# Study guide: binder side chains against a bacterial RNA ligase domain

The target is an RNA ligase domain-containing protein from Bacteria.

Target sequence: MKEVIMIRKKIYPKTKRVGIERGVVTITEKLDGSNIGFFKLDGELIVATRNNIIKFSEIEEVRQILYKGMYEWLITSGDILKQQLLEKSGFFGEWLGMGKLKYKDLDKRVYMFAKANIDTELDIRKICYKNELFIYPFLNKEIPSFIGIVPIVKSYKNYPTIEELDNLYNIYKNDKERNVEGFIILQENHIKKYVRMKNGKLEPHKS

Starting binder, 73 residues: MLTLEQKAKKIAIYLAIGFFLYALDNDPSEEEYEQAIIEDAREFLRENPRFAGSGILEKIVEIYRENIRRILG

Structures and outcomes alike are computed here: they are a model's own estimates of binding, and nothing has been measured.

## I13->S, F19->V, F20->H and Y22->F

What happens when four residues of the binder's first helix change together, I13->S, F19->V, F20->H and Y22->F?

The result is a large predicted loss, and the starting design remains the current lead. In that design, I13 rests against the target's I118 and E121, F19 against Y12, and F20 in a greasy group made of F92, F113, I124 and I191. The side chain of Y22 hydrogen-bonds to the backbone of the target's Y12. For the candidate, the model offers no placement it trusts, so no new contacts can be read. A likely factor is polarity, since serine and histidine replace oily side chains at oily contacts, but the four mutations are not separated.

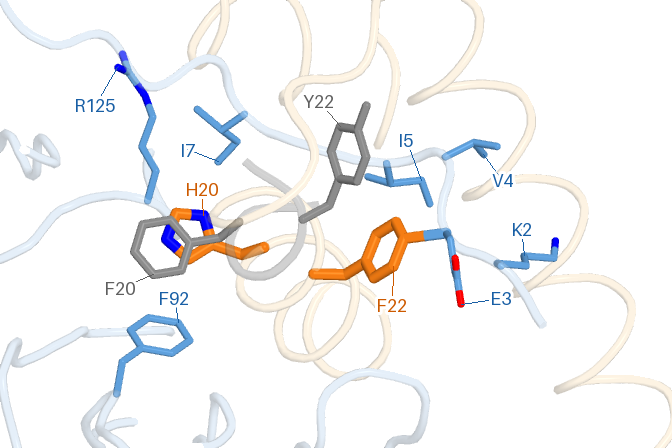
Close-up of F20->H and Y22->F, old side chains gray and new ones orange, with target residues including V4, I5, I7 and F92 in blue. Only one of the repeated predictions is pictured each time, with dashes for its possible hydrogen bonds; the text follows the consensus of the predictions, so the two can differ.

## Y14->H, E47->R and R50->Q

How does the starting design respond to Y14->H in helix 1, E47->R in helix 2 and R50->Q in a loop?

It takes a predicted loss, so the lead is unchanged. Y14 is the only one of the three with firm contacts, lying against the target's L41 and I53. E47 merely grazes I7, and R50 brushes the target's first three residues, M1, K2 and E3. The candidate's own placement is too uncertain to interpret. Histidine is smaller and more polar than tyrosine, which may suit L41 and I53 less well, though the other two mutations could also contribute.

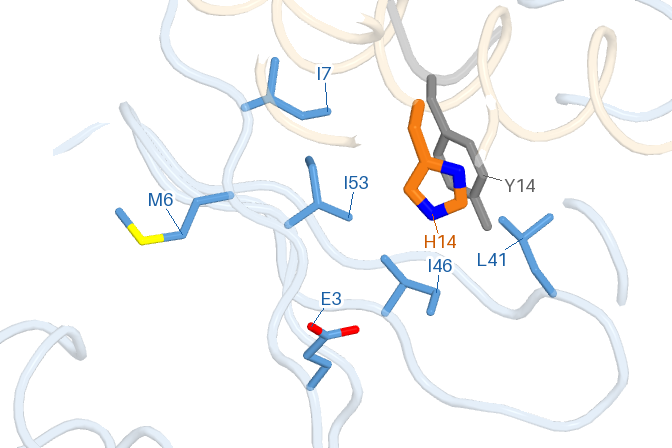
Close-up of Y14->H, with target residues including L41, I46 and I53.

## G18->L, F20->V and N67->Q

What if G18->L and F20->V are made in helix 1, along with N67->Q in helix 3?

This candidate shows a predicted gain and becomes the current lead. G18 only skims the target's R8, whereas L18 settles against I7, N52 and I53. V20 keeps F92 and I124 but gives up F113 and I191. Q67 loses the side-chain hydrogen bond that N67 made to the backbone of L122, and finds no steady partner. Nearby, the binder's Y14 reaches I5, L15 reaches I7 and Y22 reaches K9. The new oily contact of L18 with I7 and I53 is a plausible source of the gain, but the trio was tested only as a set.

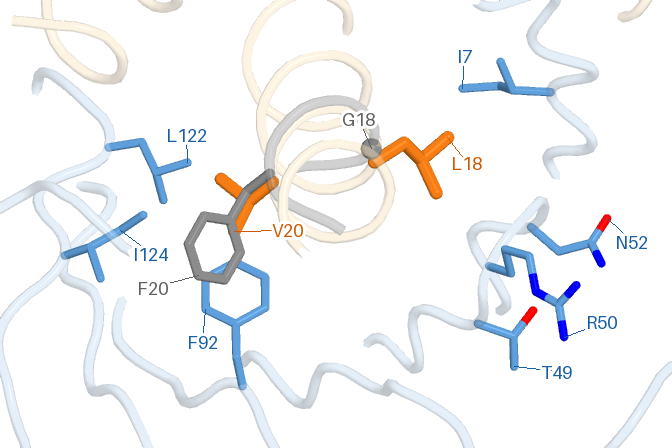
Close-up of F20->V and G18->L, with target residues including I7, N52, F92 and I124.

## K59->R

Can K59->R, a swap of one positive side chain for another in helix 3, matter if the residue doesn't touch the target?

The model says yes: a predicted gain, and R59 joins the current lead. Neither lysine nor arginine has a steady target contact here. Elsewhere, the binder's K9 lets go of the target's T120, and Y14 lets go of I5. Those are losses, so the contacts don't explain the improvement.

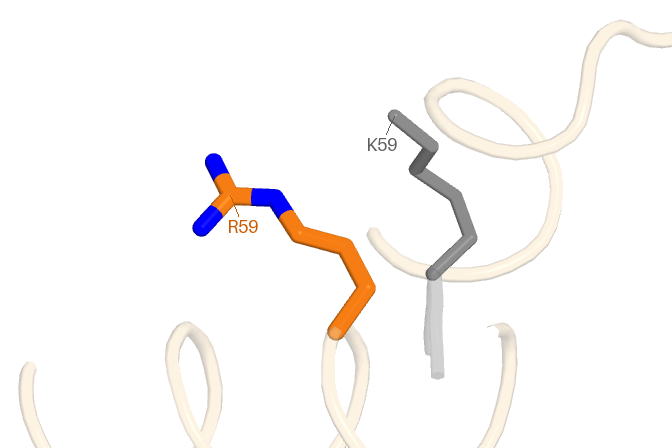
Close-up of K59->R, with no target residue near enough to be drawn.

## I17->V

I17 sits in the middle of helix 1, against the target's F39, I53, F92 and L122. What does trimming it slightly, I17->V, do?

It brings a large predicted loss, and isoleucine stays in the lead. V17 still meets F39, F92 and L122 but no longer reaches I53. The binder also shifts on the target, and its K10 loses contact with L41. Because this mutation was made alone, the loss belongs to it. Valine is the smaller side chain, so it probably fills this oily site less completely.

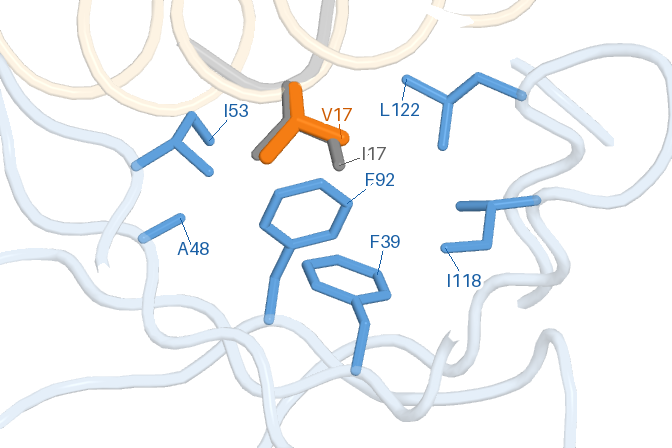
Close-up of I17->V, with target residues F39, A48, I53, F92, I118 and L122.

## Y33->K

At the edge of the interface, in helix 2, Y33 grazes the target's Y12. Does Y33->K change the outcome?

There is no clear predicted change, and the mutation is not carried forward. K33 has no steady partner. In helix 3, R70 picks up the target's N189, while I71 gains I124 and a backbone-to-backbone hydrogen bond with I191. A side chain that contributed so little was probably easy to replace.

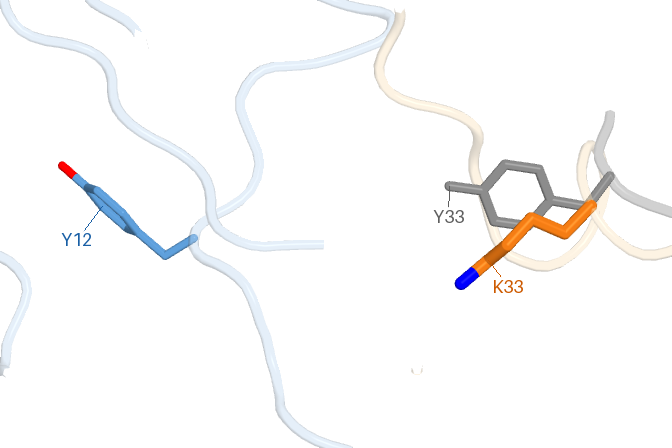
Close-up of Y33->K, with target residue Y12.

## I13->Y, D25->E, R70->H and I71->K

Two mutations in helix 1, I13->Y and D25->E, are combined with two in helix 3, R70->H and I71->K. How does the set fare?

It suffers a large predicted loss, leaving the lead as it was. Y13 keeps I118 but loses E121. D25 had salt bridges to the target's K30 and R50 and a hydrogen bond to N35; E25 pairs with K193 instead. H70 loses R70's salt bridge to E121. K71 still touches L122, adds E121, and its side chain hydrogen-bonds to the backbone of T120. The binder moves, and its K10 loses L41 and D42, ending near the like-charged K55. The changed charge pairing may be part of the cost, but no single mutation can be blamed.

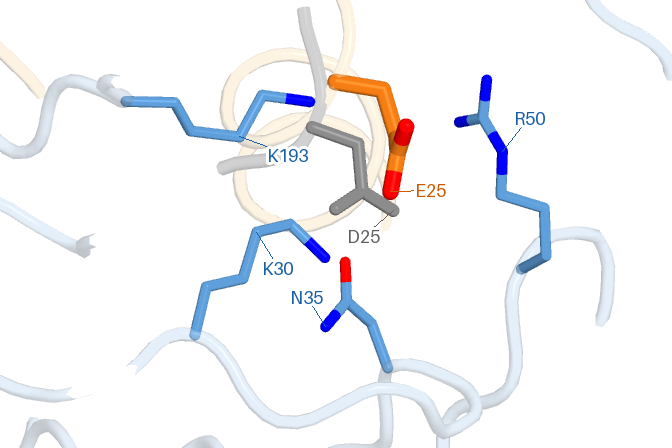
Close-up of D25->E, the old binder laid onto the new pose, with target residues K30, N35, R50 and K193.

## L21->T, L24->F, D25->Q and R70->L

What follows from L21->T, L24->F and D25->Q in helix 1, together with R70->L in helix 3?

Again the model gives a large predicted loss, and the lead holds. T21 keeps N35, I36 and A48 but drops T49, R50 and F92. F24 gains F92, Y129 and K192, yet loses N35 and the backbone hydrogen bond to K193. Q25 stays with N35 but has no salt bridge to K30 or R50, and L70 leaves E121 to skim R125. The binder also shifts, with K10 leaving L41 and A16 leaving L122. Q25 and L70 carry no charge, so they cannot replace the lost salt bridges, which probably hurts; the shares of the four remain unknown.

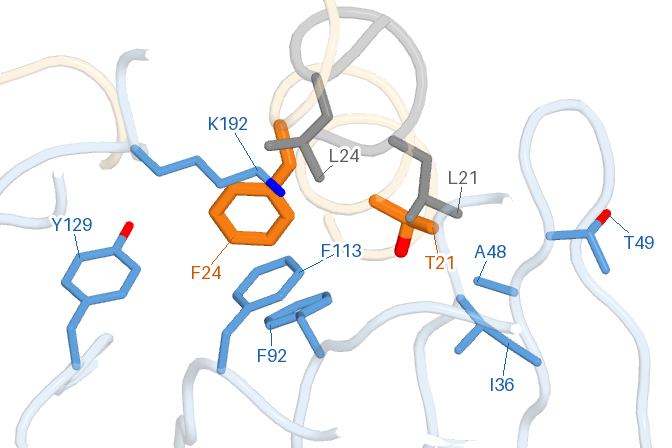
Close-up of L21->T and L24->F, with target residues including A48, T49, F92, F113 and Y129.

## L2->E

L2 lies in the loop at the binder's start, away from the target. Is L2->E therefore neutral?

Not according to the model, which reports a predicted loss; L2 stays in the lead. Neither side chain has a steady target contact. The binder nevertheless shifts: K10 loses both L41 and its salt bridge to D42, while R70 gains a salt bridge to D123. The loss of K10's partners fits the result, but the contacts don't show how residue 2 would cause it.

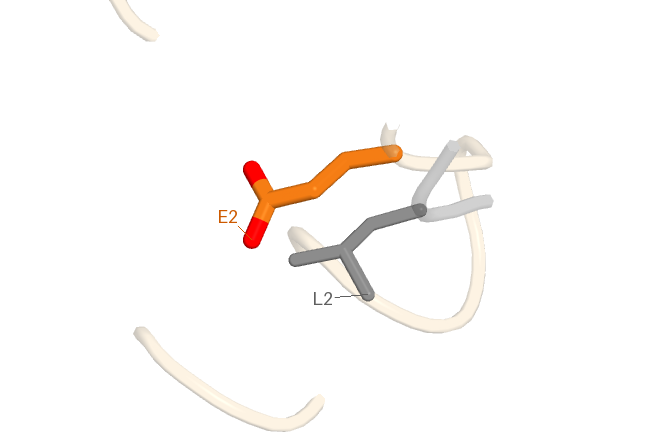
Close-up of L2->E, with no target residue near enough to be drawn.

## Y33->K, A36->M, E43->K and I60->T

Y33->K returns, now with A36->M and E43->K, also in helix 2, and I60->T in helix 3. What does the group do?

It gives a predicted gain and becomes the current lead. Residues 36, 43 and 60 have no steady target contact before or after. K33 ends up near the target's K192, a pairing of like charges that would not normally help. Elsewhere, D27 forms a salt bridge with the target's K9 and I71 reaches I124, although K10 loses L41. The new pairing of opposite charges at D27 may contribute. Y33->K alone made no clear difference to this same lead, so the gain seems to need at least one of its companions.

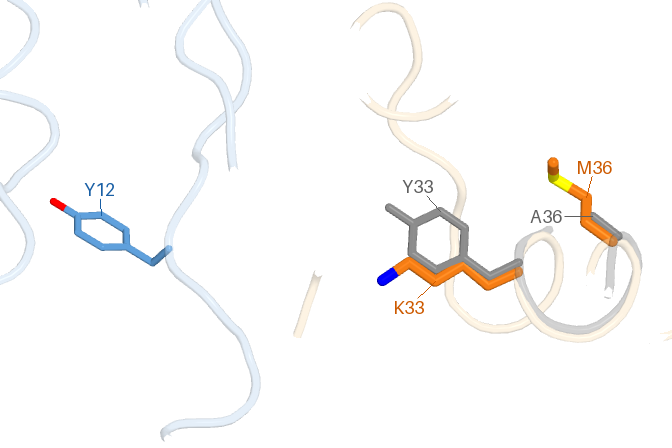
Close-up of Y33->K and A36->M, with target residue Y12.

## K10->Y, D25->Y, E30->D and L72->K

Which matters more here, charge or bulk? The candidate combines K10->Y and D25->Y in helix 1 with E30->D in helix 2 and L72->K in helix 3.

The outcome is a large predicted loss, with no change of lead. K10 had a salt bridge to the target's D42, and D25 had salt bridges to K30 and R50 plus a hydrogen bond to N35. L72 used its backbone to hydrogen-bond to K192, while E30 touched nothing steadily. The model has no dependable placement for the variant. Tyrosine is normally uncharged and cannot renew those salt bridges, which suggests that charge matters, though the set doesn't isolate it.

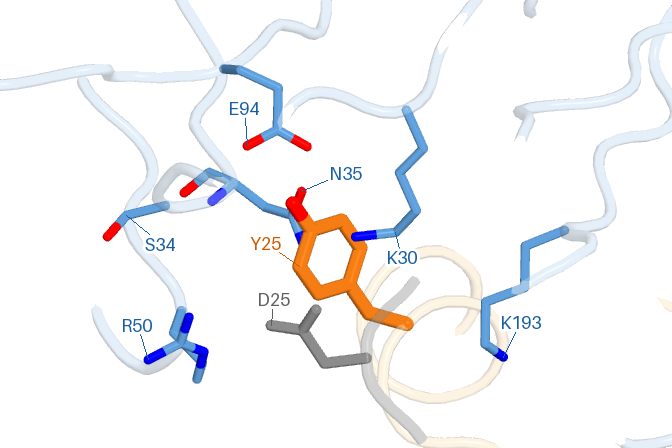
Close-up of D25->Y, the variant laid onto the earlier design's pose, with target residues including K30, N35, R50 and K193.

## V20->G, L21->F and D27->L

Suppose V20->G and L21->F are made side by side in helix 1, with D27->L in the loop that follows. Does the larger ring make up for the missing side chain?

It doesn't appear to: this is a predicted loss, and the lead stands. G20 only skims F92, having lost I124. F21 keeps all of L21's neighbors, N35, I36, A48, T49 and F92, and adds R50. L27 loses the salt bridge to K9, though its backbone hydrogen-bonds to T15. The binder shifts, I13 leaves T120 and E121, and I17 leaves F92. Glycine has no side chain to fill the oily spot, a likely but unisolated part of the loss.

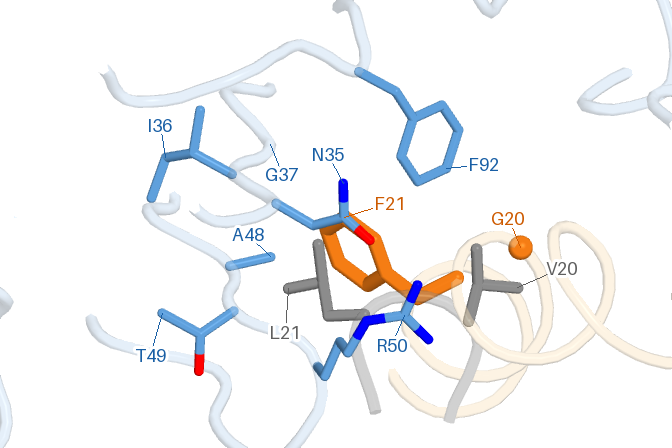
Close-up of L21->F and V20->G, with target residues including N35, A48, T49, R50 and F92.

## R70->I

R70, near the end of helix 3, forms a salt bridge with the target's E121. What does R70->I do on its own?

It causes a predicted loss, so arginine remains in the lead. I70 merely brushes N189 and H190, and the salt bridge is gone. Here the mutation stands alone, and the inference is simple: isoleucine has no charge to offer E121.

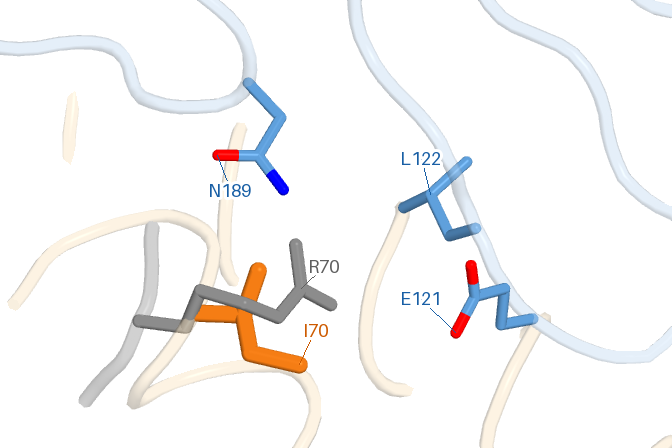
Close-up of R70->I, with target residues E121, L122 and N189.

## L2->E, F19->M, D40->N and R50->Y

L2->E is tried again, this time with F19->M in helix 1, D40->N in helix 2 and R50->Y in a loop. Can four residues without steady target contacts shift the prediction?

They can: the candidate shows a predicted gain and becomes the current lead. None of the four touches the target steadily before or after. Elsewhere, the backbones of L24 and D25 gain hydrogen bonds to K193 while that of A23 loses one, and D27 gives up its salt bridge to K9. This mixed exchange doesn't explain the gain. L2->E alone was a loss in an earlier lead, so its role here is unclear.

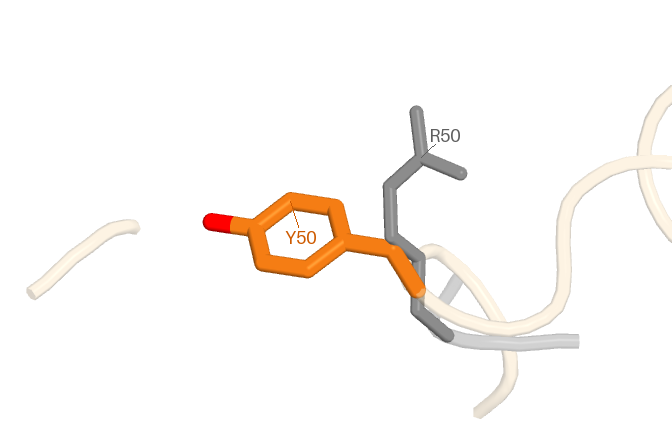
Close-up of R50->Y, with no target residue near enough to be drawn.

## L18->G, V20->F and Q67->N

What if three positions return to their starting residues, through L18->G, V20->F and Q67->N?

The model predicts a large loss, and the lead keeps L18, V20 and Q67. G18 skims I53 and loses N51 and N52. F20 keeps F92 but exchanges I124 for I191. N67 still touches E121 and L122, without Q67's side-chain hydrogen bond to the backbone of L122. The binder shifts, and both A16 and I17 lose L122. Losing leucine's oily bulk at position 18 is a reasonable suspect, but the three changes remain entangled.

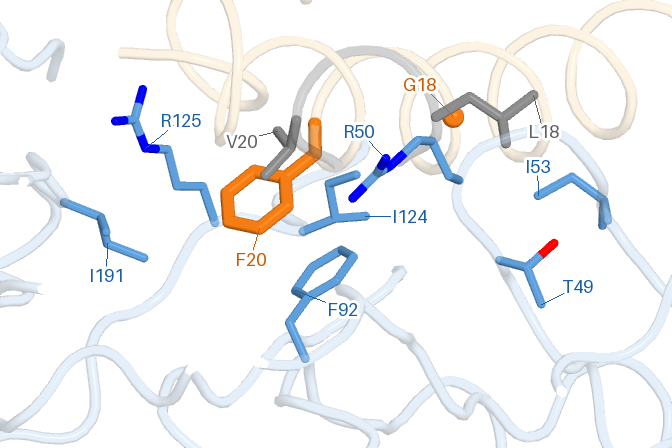
Close-up of V20->F and L18->G, with target residues including I53, F92, I124 and I191.

## I13->L, Y14->G, I17->Q and R70->Y

How much change does the central face of helix 1 tolerate? This candidate has I13->L, Y14->G and I17->Q there, plus R70->Y in helix 3.

The answer is a large predicted loss, and nothing is carried forward. In the lead, I13 meets I118 and E121, Y14 meets L41 and I53, I17 meets F39, F92 and L122, and R70 pairs with E121. No trustworthy placement emerges for the variant. Glutamine puts a polar group where I17 had oily neighbors, a probable handicap, but the mutations cannot be ranked against one another.

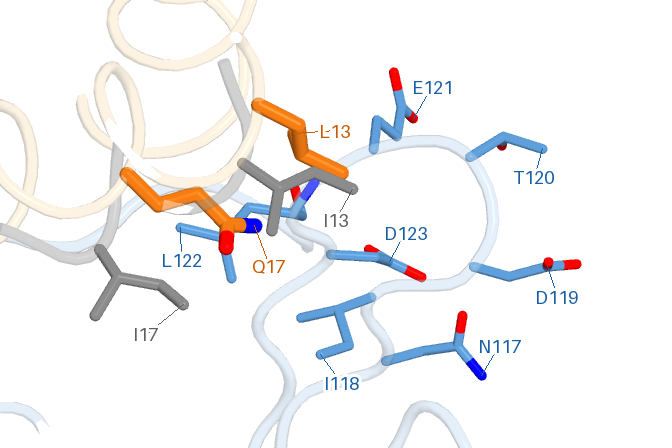
Close-up of I17->Q and I13->L, the variant laid onto the earlier design's pose, with target residues including I118, T120, E121 and L122.

## Q67->L

Q67, in helix 3, touches E121, and its side chain hydrogen-bonds to the backbone of L122. Would the oily side chain of Q67->L do as well?

It wouldn't, by this estimate: a predicted loss, with glutamine retained. L67 still touches E121, but the hydrogen bond to L122 disappears. The binder's A16 also loses L122, and K33 moves away from the like-charged K192. Leucine's side chain cannot hydrogen-bond, which probably accounts for some of this single-mutation loss.

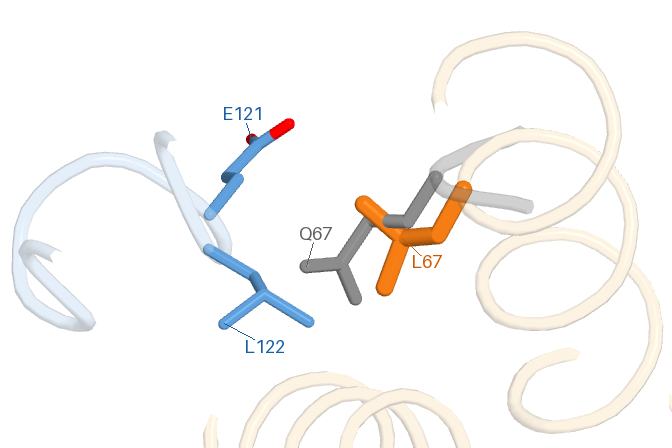
Close-up of Q67->L, with target residues E121 and L122.

## I17->F, L18->R, L24->V and N26->S

Does more contact mean a better prediction? Consider I17->F, L18->R and L24->V in helix 1, with N26->S in the loop after it.

Not here: the candidate takes a large predicted loss, and the lead survives. F17 keeps F39, F92 and L122 and adds G37, A48 and A116. R18 keeps N51, N52 and I53, adds R50, and its side chain hydrogen-bonds to R50's backbone. V24 gains K30 and I184 but loses N35 and the backbone hydrogen bond to K193. S26, like N26, only grazes K193. R18 brings a positive charge beside the target's positive R50, which may hurt, but the added contacts leave much of the loss unexplained.

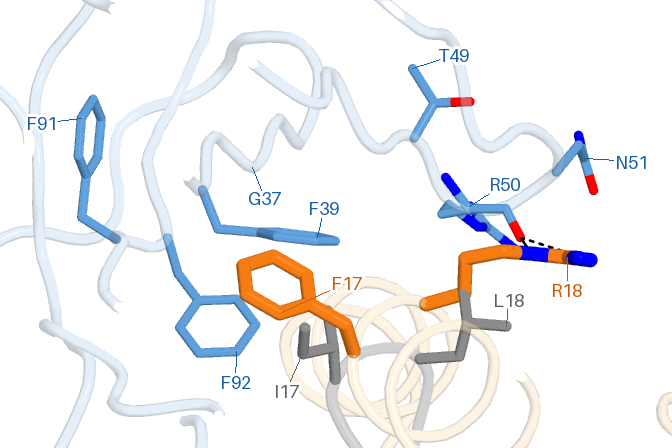
Close-up of I17->F and L18->R, with target residues including G37, F39, R50, N51 and F92.

## The final design

The best design overall is the candidate that introduced L2->E, F19->M, D40->N and R50->Y, built on the earlier accepted mutations. Compared with the starting design, it has a large predicted gain.

Final binder: METLEQKAKKIAIYLAILMVLYALDNDPSEEEKEQMIIENARKFLRENPYFAGSGILERTVEIYREQIRRILG

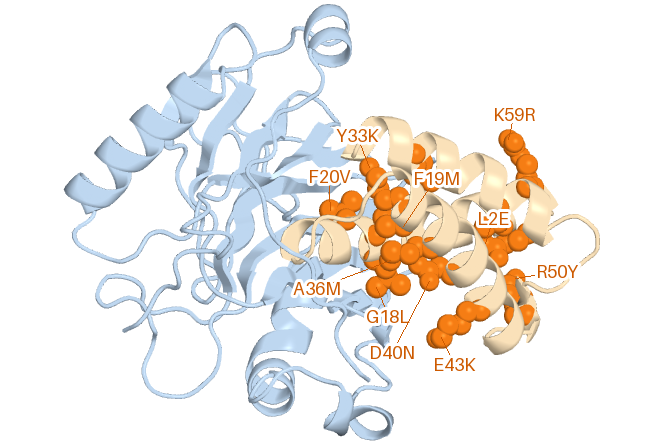
The whole final complex, with the target pale blue, the binder pale orange and the side chains that differ from the start shown as orange spheres.

## What does this target want from a binder?

The predictions favor an oily face on helix 1. I17 has the clearest case: valine alone brought a large loss, and sets containing glutamine or phenylalanine also lost. Keep isoleucine there, facing F39, F92 and L122. I13, Y14, L21 and L24 also look worth keeping, since every set that altered them lost, though none was tested alone. At position 18, leucine came in with a gain, while sets with glycine or arginine lost. At position 20, valine came in with the same gain, and sets with histidine, glycine or phenylalanine lost.

Around that face, the predictions favor matched charges and polar partners. R70 should stay positive opposite E121, as isoleucine alone was worse. Q67 should keep a side chain able to hydrogen-bond to L122's backbone, as leucine alone was worse. D25 near K30 and R50, and K10 near D42, follow the same logic, but with weaker evidence from combined mutations.

What should be avoided? Chiefly, trimming I17, removing charge at R70, and putting polar groups into the oily face. Extra contacts are no guarantee either, as the set with I17->F and L18->R shows. Finally, residues away from the target still deserve testing: K59->R alone was a gain and L2->E alone a loss, neither explained by its own contacts.